Target, a DUF3072 domain-containing protein: MEDSRAKPDANVEKDPDEWVSGDDPMTPSQASYLKTLCEQAEDQESFADNLSKAEASKRIDALRAKLKL

Starting design, a 77-residue minibinder: SSAIEELLRLLKQSPEDDDRRRVYRAAKRVRDEVADRDRELSAHLSYFIENYEDAGGMSDERFRDFIKTLIRLLEQQ

Modelled complex:
């Protein structure tokens, strides 16, 4: 299986699990946005301080879908 | 603001690969301009910008979803 990053395609985005920096800590922007979404969804269990970028992105996407954003 | 109006115009045009990169660059200018004057808009822009960079692009469906929220927030300016 070829795992090349030489051909990014704007119509085909990578899954967060495939991001090069996905294992890096979530950014301050991700943390702030996730916290806000957790408050709006009344789901504080979805927030944690020690998330990776990939995990934070997945939780943000799930909350956005739940809130119909 | 001309940056906000430019981003709105780009968002309402047909989405193409080049248009998405233009939207990405315009979004960075608006984020820098609004900063903490509108925290919801700034957070949404930062999420879009960072997700676009990490994912290497954005699918048509995901882009369309972001556009709907962005247009609403920008029109509140």

All structures were predicted, and the effect of each mutation was judged from a model's assessment of the interface rather than measured.

The site included a helical surface formed by the target's Tyr33, Ser57, Ile60, Asp61 and Arg64, together with its loop residue Thr27. The binder's third helix lay against this surface, presenting Ala43, His44, Tyr47, Glu50 and Asn51, while Arg62 on the fourth helix formed salt bridges with target Glu13 and Asp61. The loop between these helices reached toward the target's N-terminal region, including Lys14, Trp19 and Ser21. Each mutant was compared with the baseline, the best design up to that point.

T69S, in the binder's fourth helix, left predicted binding essentially unchanged. Thr69 had only grazed the target's Arg64 and Leu69, and serine still brushed Arg64. The missing methyl group apparently contributed little here. A hydrogen bond from binder Asp54 to target Ser21 also disappeared without evident cost. The starting design remained the baseline.

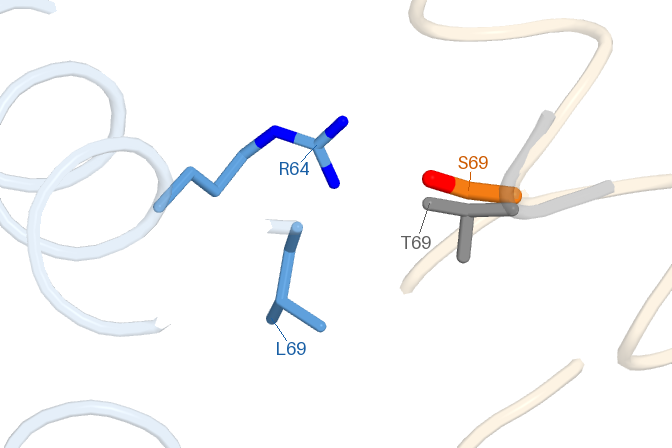
T69S near target Arg64 and Leu69, with the old side chain gray, the new one orange and target residues blue, as in all close-ups. Each close-up shows one of several predicted models, with close polar atoms joined by dashes; the text counts only contacts that most of the models share.

D54E, in the loop after the third helix, was computed to be neutral and was not retained. Aspartate had rested against the target's Trp19, hydrogen-bonded to Ser21 and formed a salt bridge with Lys53. Glutamate, longer by a methylene but equally charged, preserved the packing and the ion pair. It gave up the bond to Ser21, which again seemed dispensable.

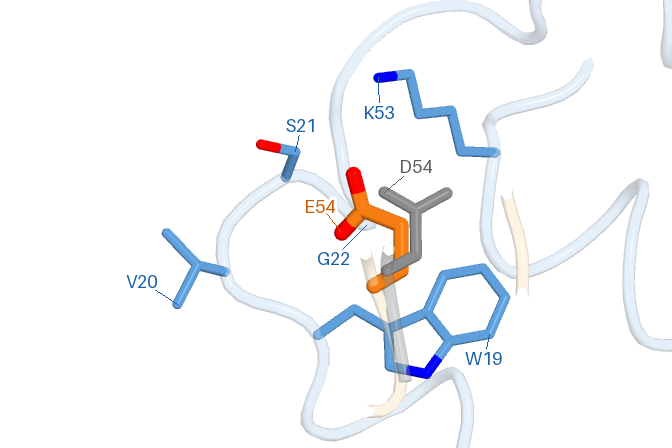
D54E beside target Trp19, Ser21 and Lys53.

With H44F, in the third helix, predicted binding improved. Histidine had hydrogen-bonded to the target's Tyr33, whereas phenylalanine packed against it. A nonpolar ring can cover a tyrosine without burying polar atoms of its own, which may explain the gain. Other contacts changed too: binder Glu40 and Thr69 gained hydrogen bonds to target Gln40 and Arg64, respectively, while binder Arg20 and Met58 lost theirs to target Asn11 and Ala10. This mutant became the baseline.

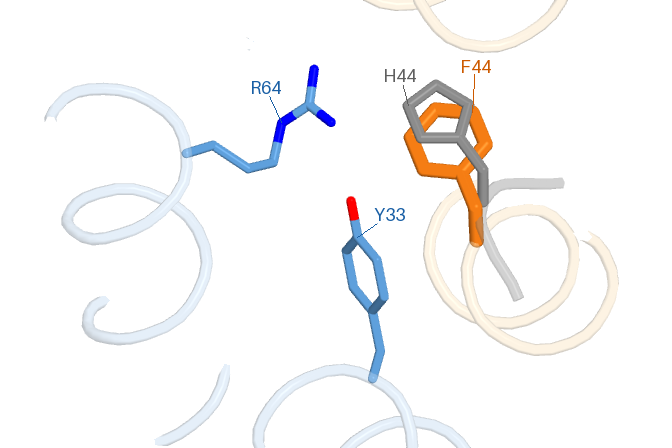
H44F with target Tyr33 and Arg64.

The loop mutation D54V came out level with the new baseline in the prediction and was set aside. Valine kept none of aspartate's contacts with target Trp19, Ser21 and Lys53, and the binder shifted. Its Asn51 left target Trp19 and Ser57, its Ala55 lost a backbone hydrogen bond to target Lys14, and its Tyr47 gained packing against target Gln30. The contacts around the loop were apparently either worth little or replaceable.

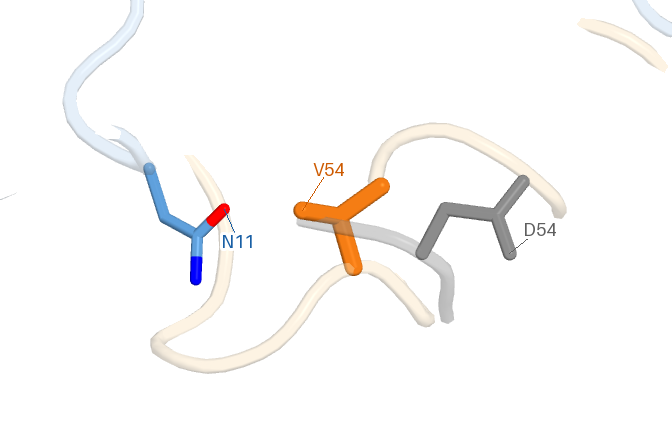
D54V near target Asn11, with the old binder superimposed on the new pose.

F44Y made the binder less likely to bind, by the model, so Phe44 stayed. Phenylalanine had lain against the target's Tyr33, but the mutant could not be placed on the target reliably, leaving no new contacts to interpret. The added hydroxyl may have been hard to accommodate at a position suited to a nonpolar ring.

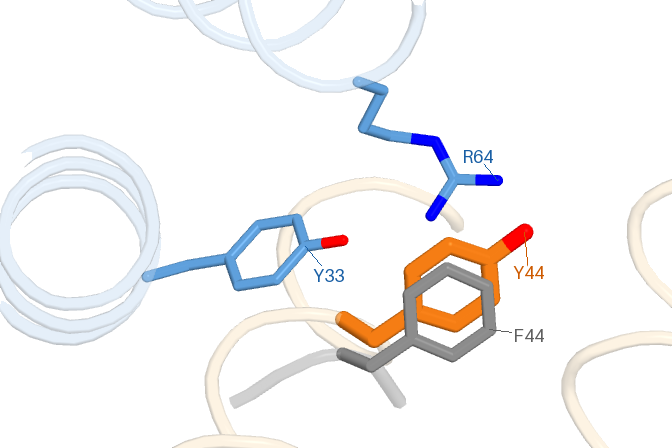
F44Y with target Tyr33 and Arg64.

D54Y was computed to be unfavorable and was discarded. In place of aspartate's contacts with target Trp19, Ser21 and Lys53, tyrosine made only a glancing contact with Lys14. Binder Asn51 lost target Trp19 and Ser57, and binder Ser46 lost a hydrogen bond to target Ser29. Since valine had been tolerated, the bulk of the ring was a likelier cause than the loss of charge.

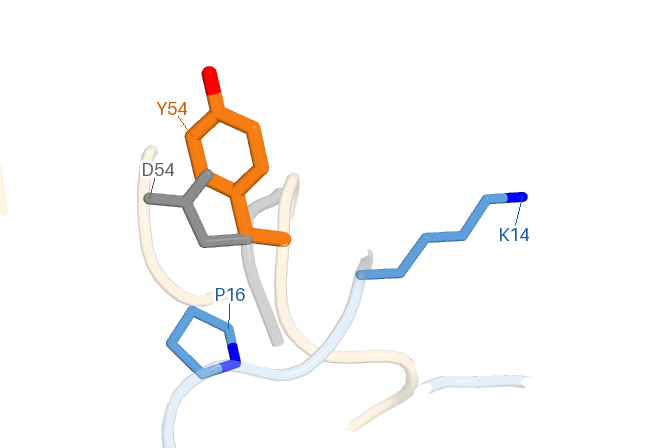
D54Y near target Lys14 and Pro16, with the old binder superimposed on the new pose.

At the neighboring loop position, A55P came out far ahead in the prediction and joined H44F in the baseline. Alanine had touched the target's Trp19 and shared a backbone hydrogen bond with Lys14; proline had no persistent partner. Binder Arg39 gained a salt bridge to target Glu39, and binder Tyr47 gained packing against target Gln30 while losing its hydrogen bond to Asp61. Binder Ser46 and Asn51 lost their respective contacts with target Ser29 and Trp19. These exchanges did not readily explain so large a gain. Proline restricts the backbone, and it may have favored a loop shape that seated the helices better.

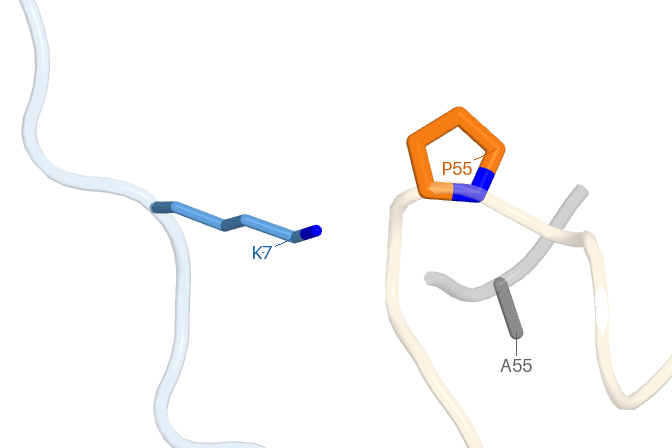
A55P near target Lys7, with the old binder superimposed on the new pose.

F66L, in the fourth helix, made no appreciable difference to predicted binding, and Phe66 was kept. The ring had packed against the target's Arg64, which the smaller leucine scarcely reached. Close packing at this spot therefore seemed to add little.

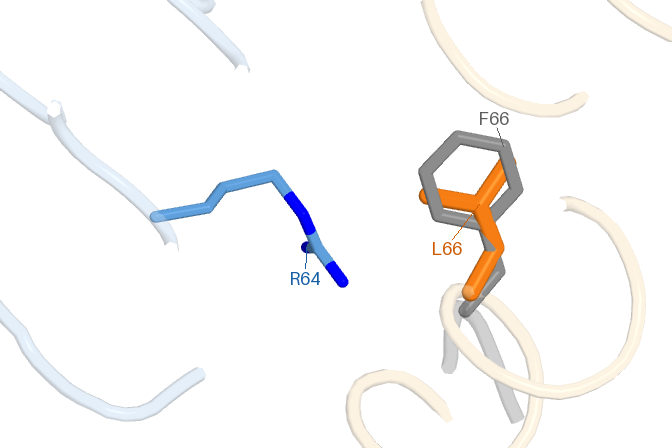
F66L beside target Arg64.

The modelled interface deteriorated with F44M, which was not adopted. Methionine still lay against target Tyr33, but the hydrogen bonds from binder Glu40 to target Gln40 and from binder Thr69 to target Arg64 were lost. New contacts from binder Glu40, Glu50 and Phe66 to target Thr36, Ser29 and Tyr33, respectively, did not compensate. Taken with histidine and tyrosine, this suggested that position 44 benefited from both a flat ring and a nonpolar surface.

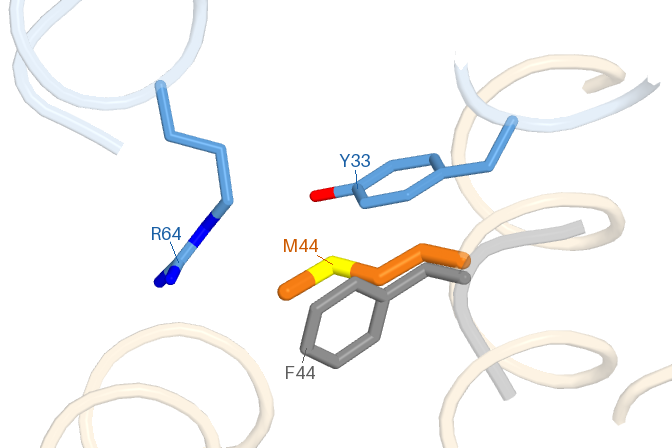
F44M with target Tyr33 and Arg64.

E50G, in the third helix, sharply reduced predicted binding and was rejected. Glutamate had hydrogen-bonded to the target's Thr27 and packed against both Thr27 and Ser29, whereas glycine merely skimmed Ser29. Binder Ala43 also lost contact with target Ser32, although binder Asp65 gained a salt bridge to target Arg64. The mutation probably removed an anchor, and glycine's flexibility may also have weakened the helix.

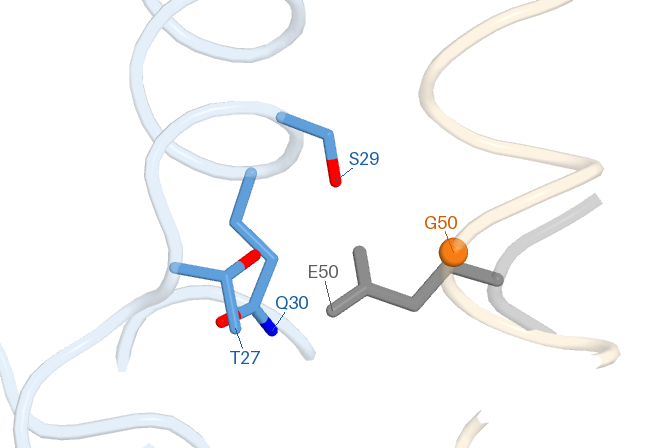
E50G with target Thr27, Ser29 and Gln30.

Predicted binding was unchanged by D19Q, in the second helix, and the baseline stood. Neither aspartate nor glutamine made lasting contact with the target, consistent with a position whose charge mattered little to recognition.

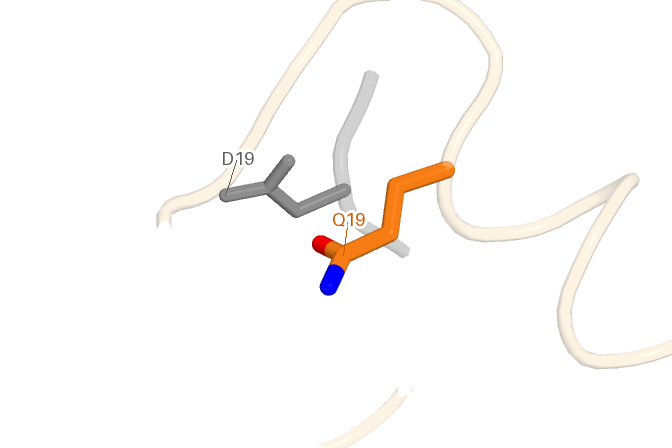
D19Q, with no target residue near enough to be drawn.

The T69Y mutant came out behind in the prediction, so threonine stayed. In this baseline, binder Thr69 hydrogen-bonded to the target's Arg64. Tyrosine replaced that bond with packing against target Arg64 and Leu69, and binder Glu40 gained contact with target Thr36. The added packing apparently did not repay the lost bond or the cost of fitting a large ring where the small serine had earlier been tolerated.

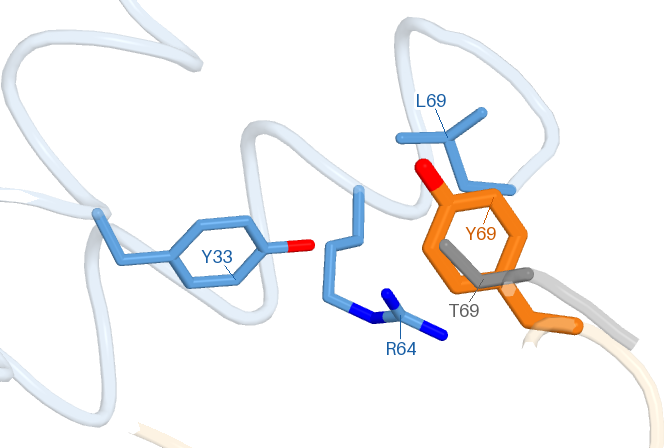
T69Y among target Tyr33, Arg64 and Leu69.

E50D reduced predicted binding and was not carried forward. Aspartate hydrogen-bonded to the target's Ser29 but lost glutamate's bond to Thr27 and its packing against both residues. Because the charge was conserved, the result pointed to reach: glutamate's extra methylene probably both supplied packing and delivered the carboxylate to Thr27. The greater loss with glycine fitted this reading.

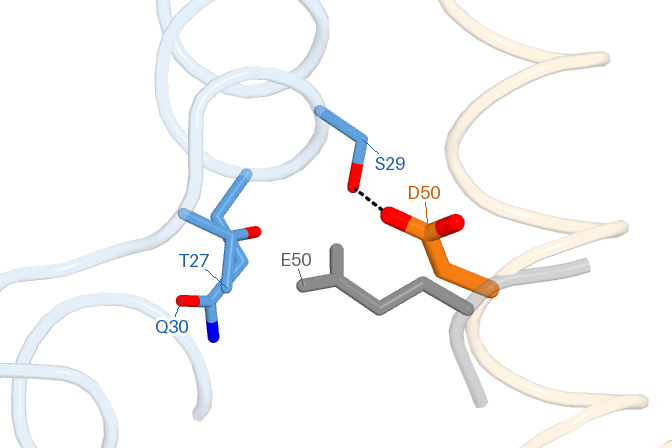
E50D with target Thr27, Ser29 and Gln30.

E40R, a charge reversal in the third helix, was computed to be favorable and entered the baseline. Glutamate had both packed against and hydrogen-bonded to the target's Gln40, while arginine kept only the packing, so the contacts did not explain the gain. A positive charge may have better suited the acidic residues near Gln40 in the target's sequence, such as Glu39.

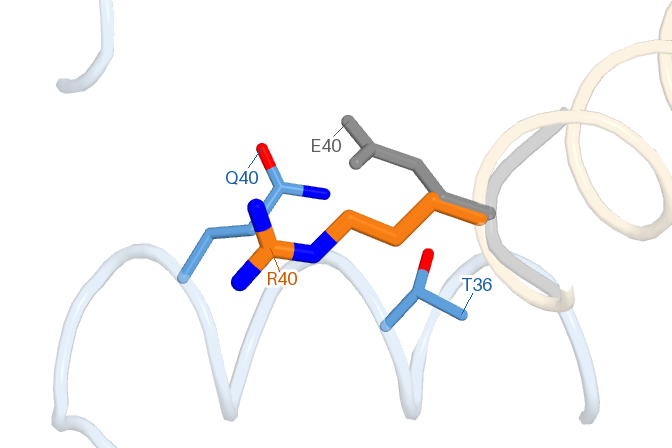
E40R beside target Thr36 and Gln40.

One helical turn along, A43V gave a mutant less likely to bind, by the model, and alanine was retained. Alanine had rested against the target's Ser32, and valine touched Tyr33 and Thr36 as well. More contact need not mean a better fit: the branched side chain may have crowded closely apposed helices, and valine is also a poorer helix former.

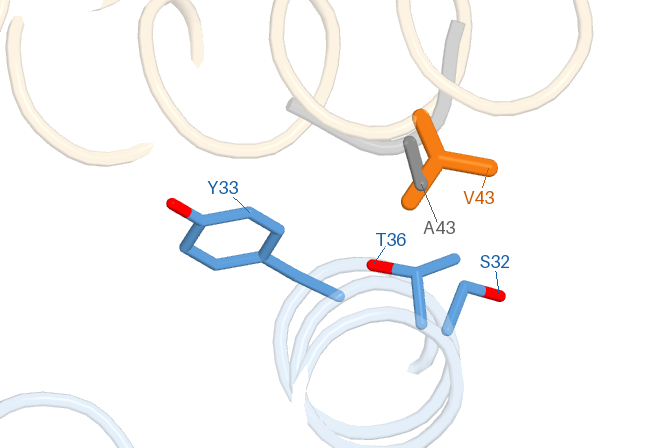
A43V against target Ser32, Tyr33 and Thr36.

With F63H, in the fourth helix, the modelled interface deteriorated severely, and the mutation was dropped. Neither residue consistently touched the target, yet binder Arg72 lost its hydrogen bond to the backbone of target Lys68. The effect was presumably indirect. Phe63 may have supported the binder's own hydrophobic packing, which a polar imidazole could disturb.

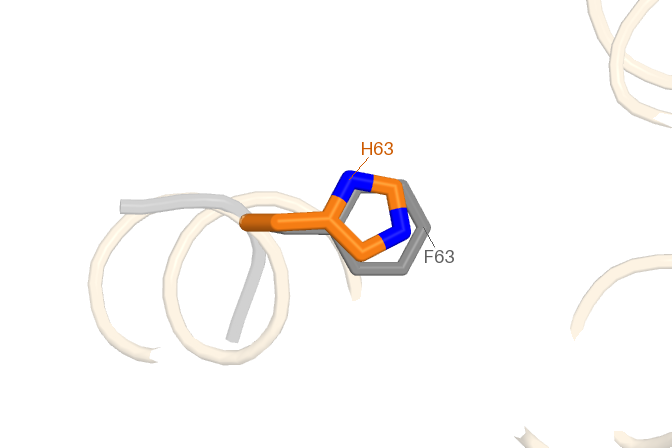
F63H, with no target residue near enough to be drawn.

The best design overall was E40R/H44F/A55P, which came out far ahead of the start in the prediction and had a confidently modelled interface.

Its sequence: SSAIEELLRLLKQSPEDDDRRRVYRAAKRVRDEVADRDRRLSAFLSYFIENYEDPGGMSDERFRDFIKTLIRLLEQQ

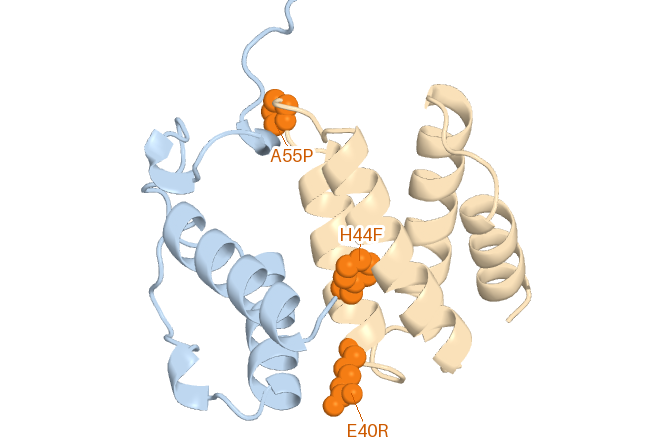
The final complex, with the target pale blue, the binder pale orange and the side chains changed by E40R/H44F/A55P as orange spheres.

Against this target, the predictions favored an interface carried by the binder's third helix. They preferred a nonpolar aromatic ring at position 44 against target Tyr33, the full reach of glutamate at 50 toward target Thr27, a small alanine at 43 against target Ser32, and arginine over glutamate at 40 beside target Gln40. Binder Tyr47, never varied, lay across target Gln30, Tyr33 and Ile60. On the fourth helix, a small hydroxyl-bearing residue suited position 69 near target Arg64, and either phenylalanine or leucine served at 66. The untested Arg62 and Arg72 engaged the target's Asp61 and Lys68 backbone, respectively.

Away from direct contact, the predictions strongly favored proline at binder position 55 and keeping phenylalanine at 63, while the loop's contacts with the target's N-terminal region appeared expendable. They disfavored shortening Glu50, enlarging Ala43 to valine, replacing Phe44 with tyrosine or methionine, and placing tyrosine at 54 or 69 or histidine at 63.